The starting design was a nanobody of 114 residues that had no well-defined seat on its target in the model. That target was a co-chaperone DjlA N-terminal domain-containing protein from Pseudomonadota.

Target sequence: MTNFFQDLLDDYHSQIDRHNNRPFMEAAMAACSLVAIADGEVSLSERIRVDQILETLDELKVFDPHEAVDIFNEFNQAILKAPKQGREKAIEALRAVSNNQESASLLIRICVAISEAEGGKSLVDQIEIVMLCSLLGVKPEHCGLYVDDDPTDILAQGEKQDTPPES

Starting nanobody: QVQLQESGGGLVQAGGSLRLSCAASGSISSDSLMGWYRQAPGKQREFVAISDEWAKLRAGSVKGRFTISRDNAKNTVYLQMNSLEPEDTAVYYCNVRSLSTEYWGQGTQVTVSA

All structures here were computed, and every verdict on binding is a prediction from a modeled interface, not a measurement. Residues are numbered sequentially along each chain, not by an antibody scheme.

The first mutant combined R to Y at position 58, in CDR2, with S to V at position 100, in CDR3. Swapped into the starting design, the pair boosted predicted binding and became the baseline. The nanobody now took up a defined pose, with its V100 against target E88 and its Y58 grazing target L123 and P151. Because the substitutions arrived together, neither could be given the credit alone.

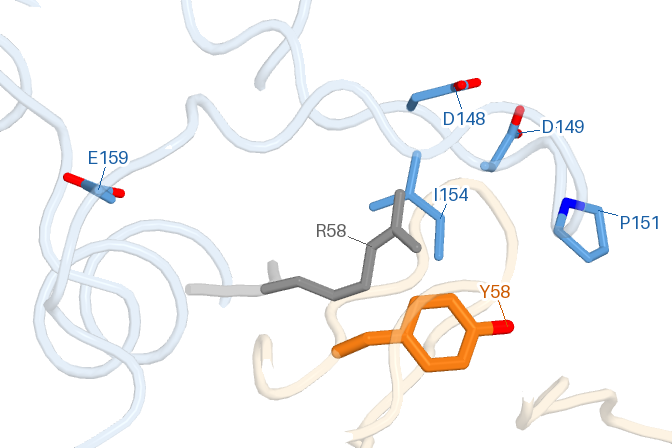
R to Y at position 58, with the old side chain in gray, the new one in orange, and target D148, D149, P151, I154 and E159 in blue. Each close-up shows one of several predicted models, with close polar atoms joined by dashes; the text counts only contacts that most of the models share.

Put simply, L to G at position 33, in CDR1, made the modeled binder stick more tightly, and it was kept. The leucine had rested on target V130 and M131, whereas glycine hardly reached M131. Elsewhere, binder W54 gained packing on target S134, and binder V100 on target K84. Removing bulk may have let the neighboring loops settle closer.

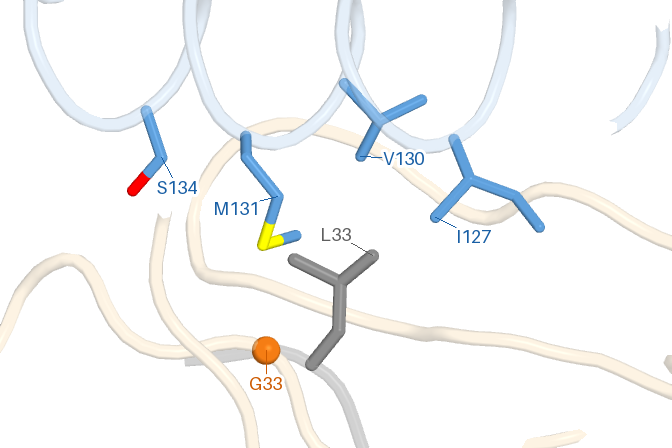
L to G at position 33, shown with target I127, V130, M131 and S134.

For E to I at position 53, in CDR2, the prediction was improved binding, and this became the baseline. The glutamate had no stable partner, while isoleucine packed against target S134. The pose shifted, and binder D52 gained a hydrogen bond to the same serine. Trading an unpaired charge for a side chain that could lie against the helix plausibly helped.

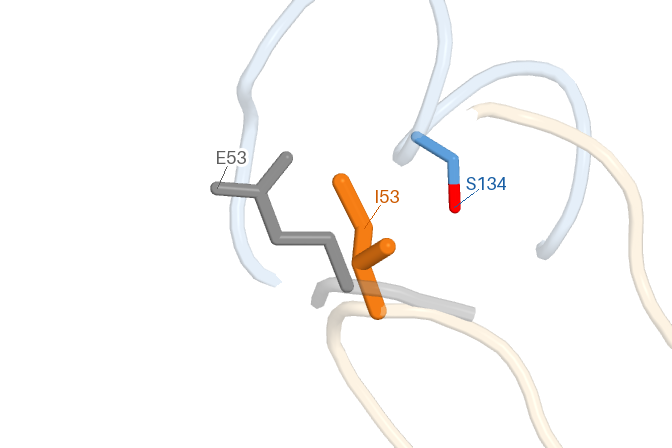
E to I at position 53, shown with target S134.

The next mutant, Y to A at position 58, appeared to impair binding in the model, so the tyrosine stayed. By this stage it packed on target D148, made a backbone hydrogen bond to it, and also hydrogen-bonded to target D149. Alanine only brushed D148, and as the nanobody moved, its V100 came off target R87. The large ring seemed to help set the overall orientation.

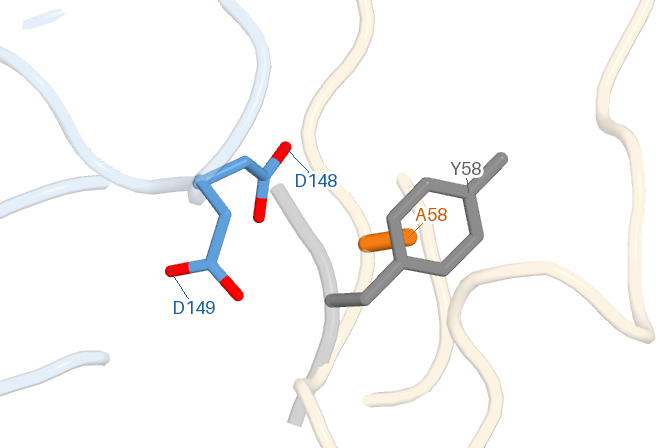
Y to A at position 58, shown with target D148 and D149.

Engineered into the baseline, L to R at position 57, in CDR2, greatly loosened predicted binding and was dropped. Leucine had packed on target Q126 and I127, but with arginine there was no reliable pose to inspect. A long, charged side chain was probably hard to accommodate against this partly nonpolar stretch of helix.

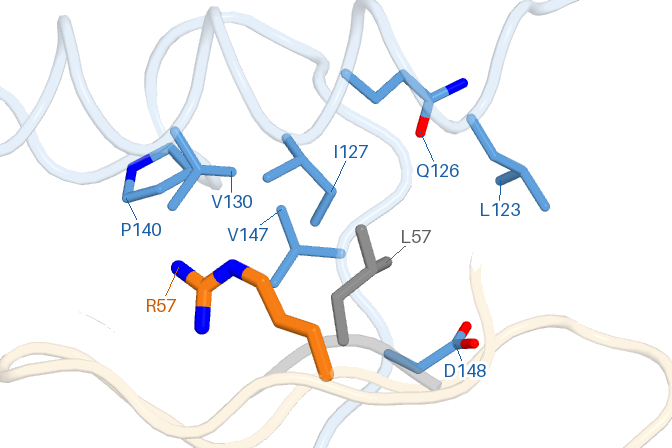
L to R at position 57, shown with target L123, Q126, I127, V130, P140, V147 and D148.

Swapped into the baseline, V to Q at position 100 severely impaired predicted binding, and valine was retained. It had sat against target K84, R87 and E88, whereas glutamine lay on E88 and I91 in a shifted pose that also cost binder Y58 its packing on target D148. Although the surroundings were charged, the longer amide side chain apparently fitted them less well than a compact one.

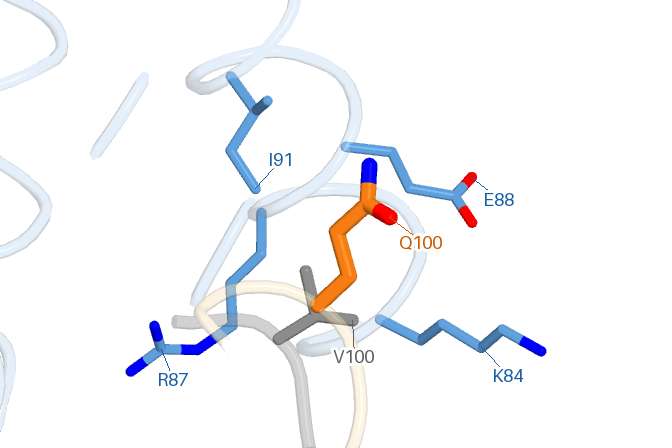
V to Q at position 100, shown with target K84, R87, E88 and I91.

Changing L to F at position 99, in CDR3, made the modeled binder stick far less tightly, leaving the baseline as it was. The leucine had nestled among target I91, M131, L132 and L135, with a backbone hydrogen bond to target R87. With phenylalanine the model found no convincing placement. Both residues are hydrophobic, so the likely problem was the size and shape of a rigid ring in that pocket.

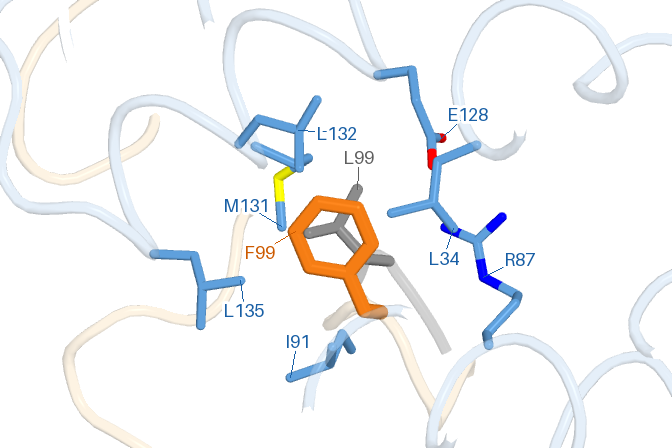
L to F at position 99, shown with target L34, R87, I91, E128, M131, L132 and L135.

The bottom line on W to Y at position 54, in CDR2, was improved predicted binding, and the substitution was carried forward. Tryptophan had hydrogen-bonded to the backbone of target C133 and packed on S134, G137, K139 and P140. Tyrosine gave up that bond, but kept the packing and extended it to target C133 and V138. The smaller ring may have better suited the corner where the helix runs into a loop.

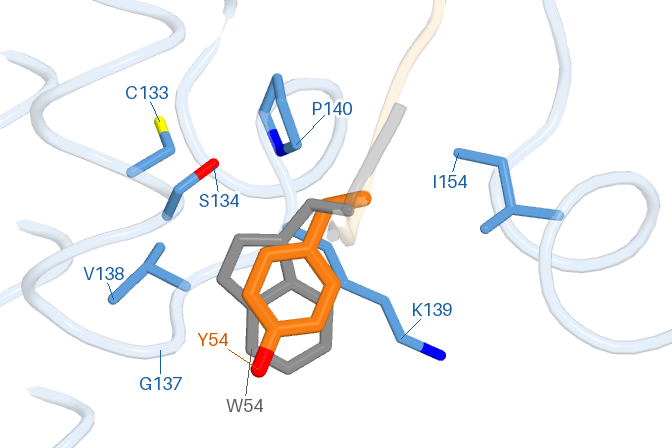
W to Y at position 54, shown with target C133, S134, G137, V138, K139, P140 and I154.

Modeled next was D to A at position 52, in CDR2, which appeared to enhance binding greatly and joined the baseline. Aspartate had packed on target V130 and hydrogen-bonded to S134, while alanine made only glancing contact with V130, M131 and S134. The pose adjusted, and binder I53 gained a backbone hydrogen bond to target S134. Stripping water from a carboxylate is costly, and alanine probably avoided that cost while making room for the main chain to approach.

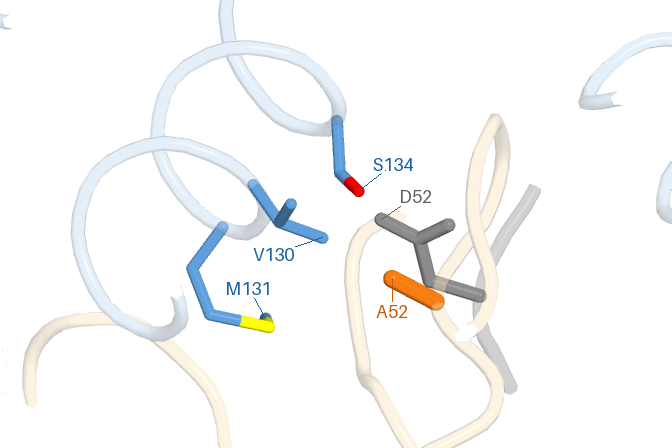
D to A at position 52, shown with target V130, M131 and S134.

Built into that baseline, A to V at position 55, in CDR2, loosened predicted binding and was set aside. Alanine had packed on target V130 alone. Valine also reached target P140 and V147, but the pose moved, suggesting that the branched side chain acted as a wedge.

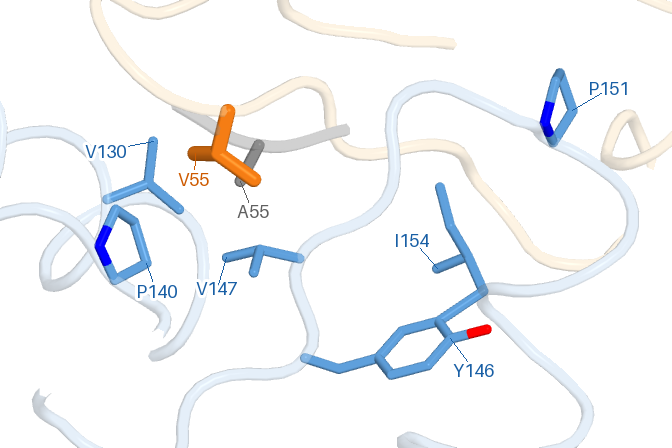
A to V at position 55, shown with target V130, P140, Y146, V147, P151 and I154.

Swapped in at the same site, A to Y at position 55 impaired predicted binding, so alanine remained. Tyrosine lay against target V130, C133 and P151 and hydrogen-bonded to the backbone of V138. However, the nanobody shifted and its Y54 lost contact with target C133. As with valine, the added contacts seemed not to repay the disturbance to the existing fit.

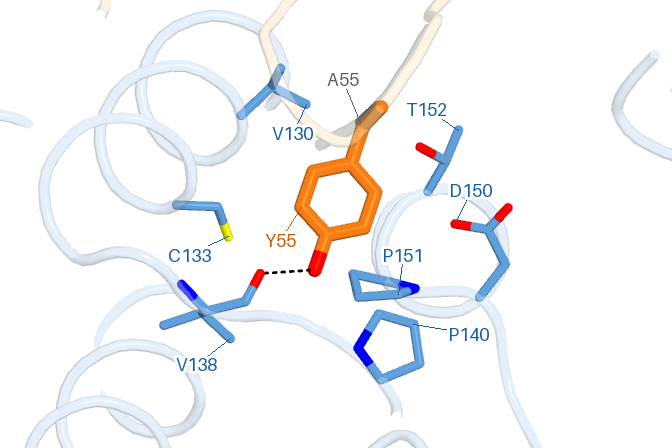
A to Y at position 55, with the old binder laid onto the new pose beside target V130, C133, V138, P140, D150, P151 and T152.

With L to I at position 57, the binder was predicted to stick about as before, and the baseline kept leucine. Both isomers packed on target Q126, I127 and V130. Isoleucine lost target V147, while binder I50 picked up target I127. Set beside the arginine result, this suggested that aliphatic character mattered more here than exact branching.

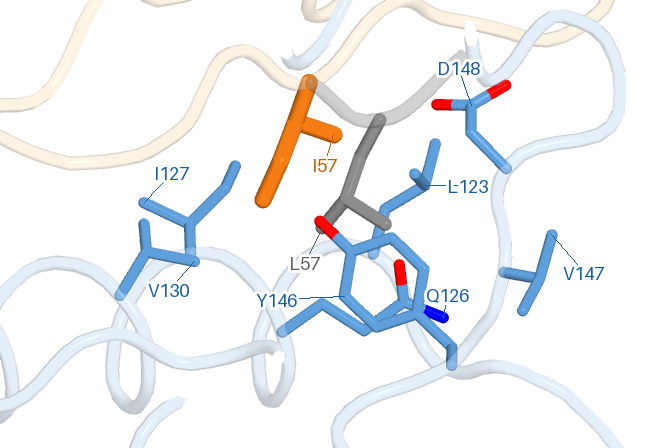
L to I at position 57, shown with target L123, Q126, I127, V130, Y146, V147 and D148.

The computed verdict on Y to L at position 54 was binding essentially unaffected, and tyrosine stayed. It had covered target C133, S134, G137, V138 and K139. Leucine held only G137 and V138, although binder A55 gained packing on target P140. An aromatic ring was apparently not required at this corner.

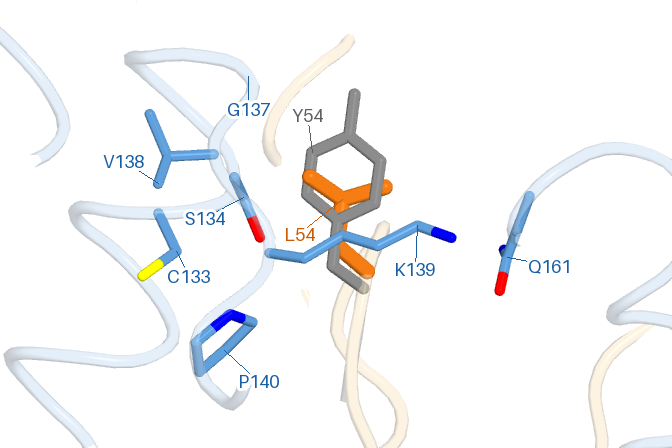
Y to L at position 54, shown with target C133, S134, G137, V138, K139, P140 and Q161.

When Y to G at position 58 was modeled, it appeared to impair binding and was not adopted. In this baseline the tyrosine merely grazed target L123. Glycine grazed target L155 instead, in a shifted pose that also brought binder L57 onto L155. These contacts did not explain the loss, though, as with alanine, removing the ring may have changed how CDR2 was held.

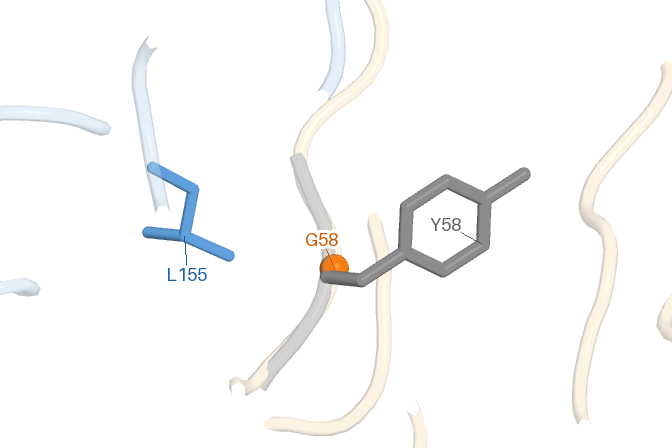
Y to G at position 58, with the old binder laid onto the new pose beside target L155.

Engineered into the baseline, A to N at position 52 loosened predicted binding and was discarded. Where alanine had lightly touched the helix, asparagine hydrogen-bonded to the backbone of target V130. Binder D31, K63 and R97 gained contacts with target S134, D148 and I127, respectively, but binder I53 lost its backbone hydrogen bond to S134. Since neutral asparagine and charged aspartate both fell short of alanine, size or polarity probably counted here, beyond charge alone.

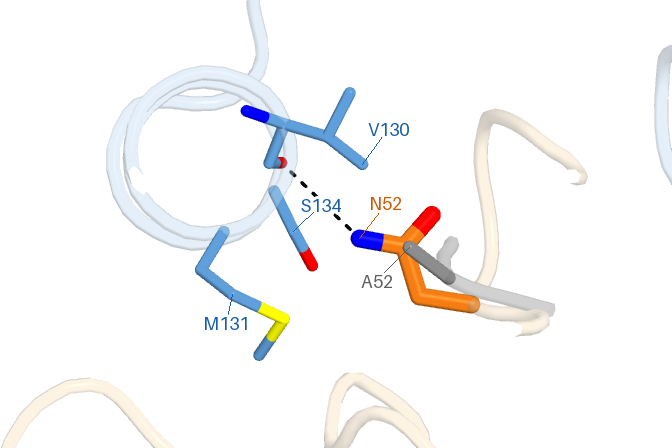
A to N at position 52, shown with target V130, M131 and S134.

Introducing G to E at position 33 sharply impaired predicted binding, and glycine was retained. Glycine had only skimmed target M131, whereas glutamate packed on it and hydrogen-bonded to S134. The pose shifted, taking binder D31 off target S134 and binder V100 off target K84. Like the original leucine, a sizable side chain here seemed to make its own contacts at the expense of others.

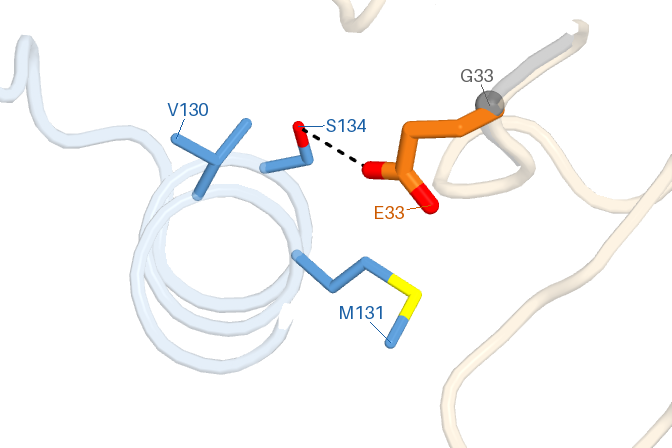
G to E at position 33, with the old binder laid onto the new pose beside target V130, M131 and S134.

Put simply, V to S at position 100 left the modeled binder sticking much as before, and the baseline was unchanged. Valine had packed on target K84, R87, E88 and I91, while serine, in a shifted pose, kept only R87. That restoring the starting residue made so little difference suggested that much of this packing was dispensable by then, and that glutamine had suffered more from length than from polarity.

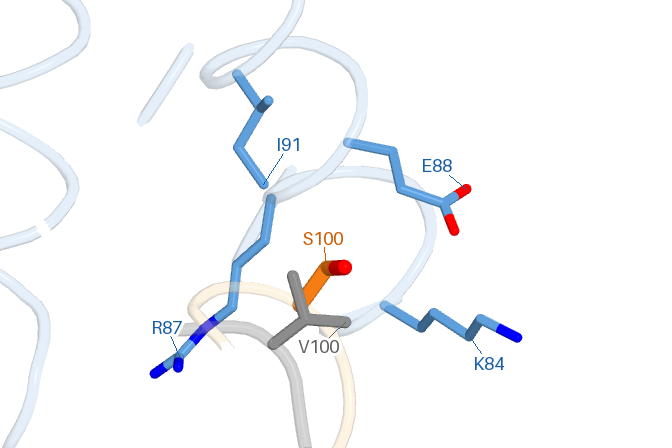
V to S at position 100, shown with target K84, R87, E88 and I91.

The best design overall was the baseline established by D to A at position 52. It differed from the start in carrying G33, A52, I53, Y54, Y58 and V100, and it had a confidently modeled interface and far better predicted binding.

Final nanobody: QVQLQESGGGLVQAGGSLRLSCAASGSISSDSGMGWYRQAPGKQREFVAISAIYAKLYAGSVKGRFTISRDNAKNTVYLQMNSLEPEDTAVYYCNVRSLVTEYWGQGTQVTVSA

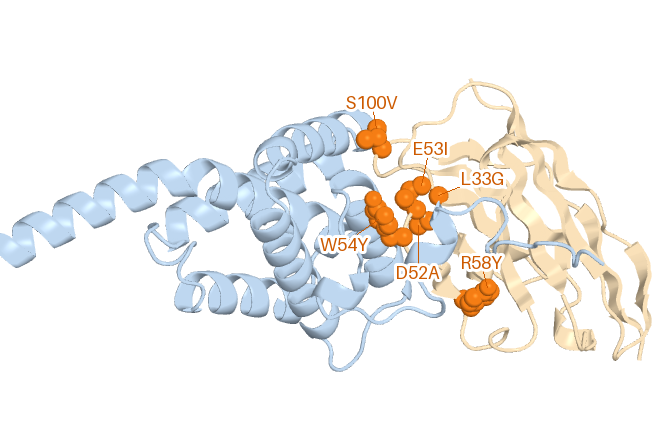
The whole final complex, with the target in pale blue, the binder in pale orange, and the side chains that differ from the start as orange spheres.

Taken together, the predictions favored a binder with aliphatic anchors on the target's helices. Binder L99 filled the pocket formed by target I91, M131, L132 and L135, and leucine or isoleucine at position 57 lay on target Q126, I127 and V130. Near target V130, M131 and S134, the preference was for very small binder residues, namely G33, A52 and A55. Binder I53 packed on target S134 and made a backbone hydrogen bond to it, while tyrosine or leucine at position 54 covered the adjoining loop. Position 58 did best with tyrosine, and position 100 with a compact valine or serine.

Around this core, binder D31 rested on target S134 and L135, and framework F47 on target L123 and I127. Binder K63 and R97 formed salt bridges with target D148 and E128, respectively, although R97 also lay near the like charge of target R87. None of these positions was varied, so their importance remained untested.

The predictions argued against arginine at binder position 57, phenylalanine at 99, glutamine at 100, removing the ring at 58, and added bulk at 33, 52 or 55. At those small positions, they favored leaving room for a close fit even when a larger side chain offered extra packing or a hydrogen bond of its own.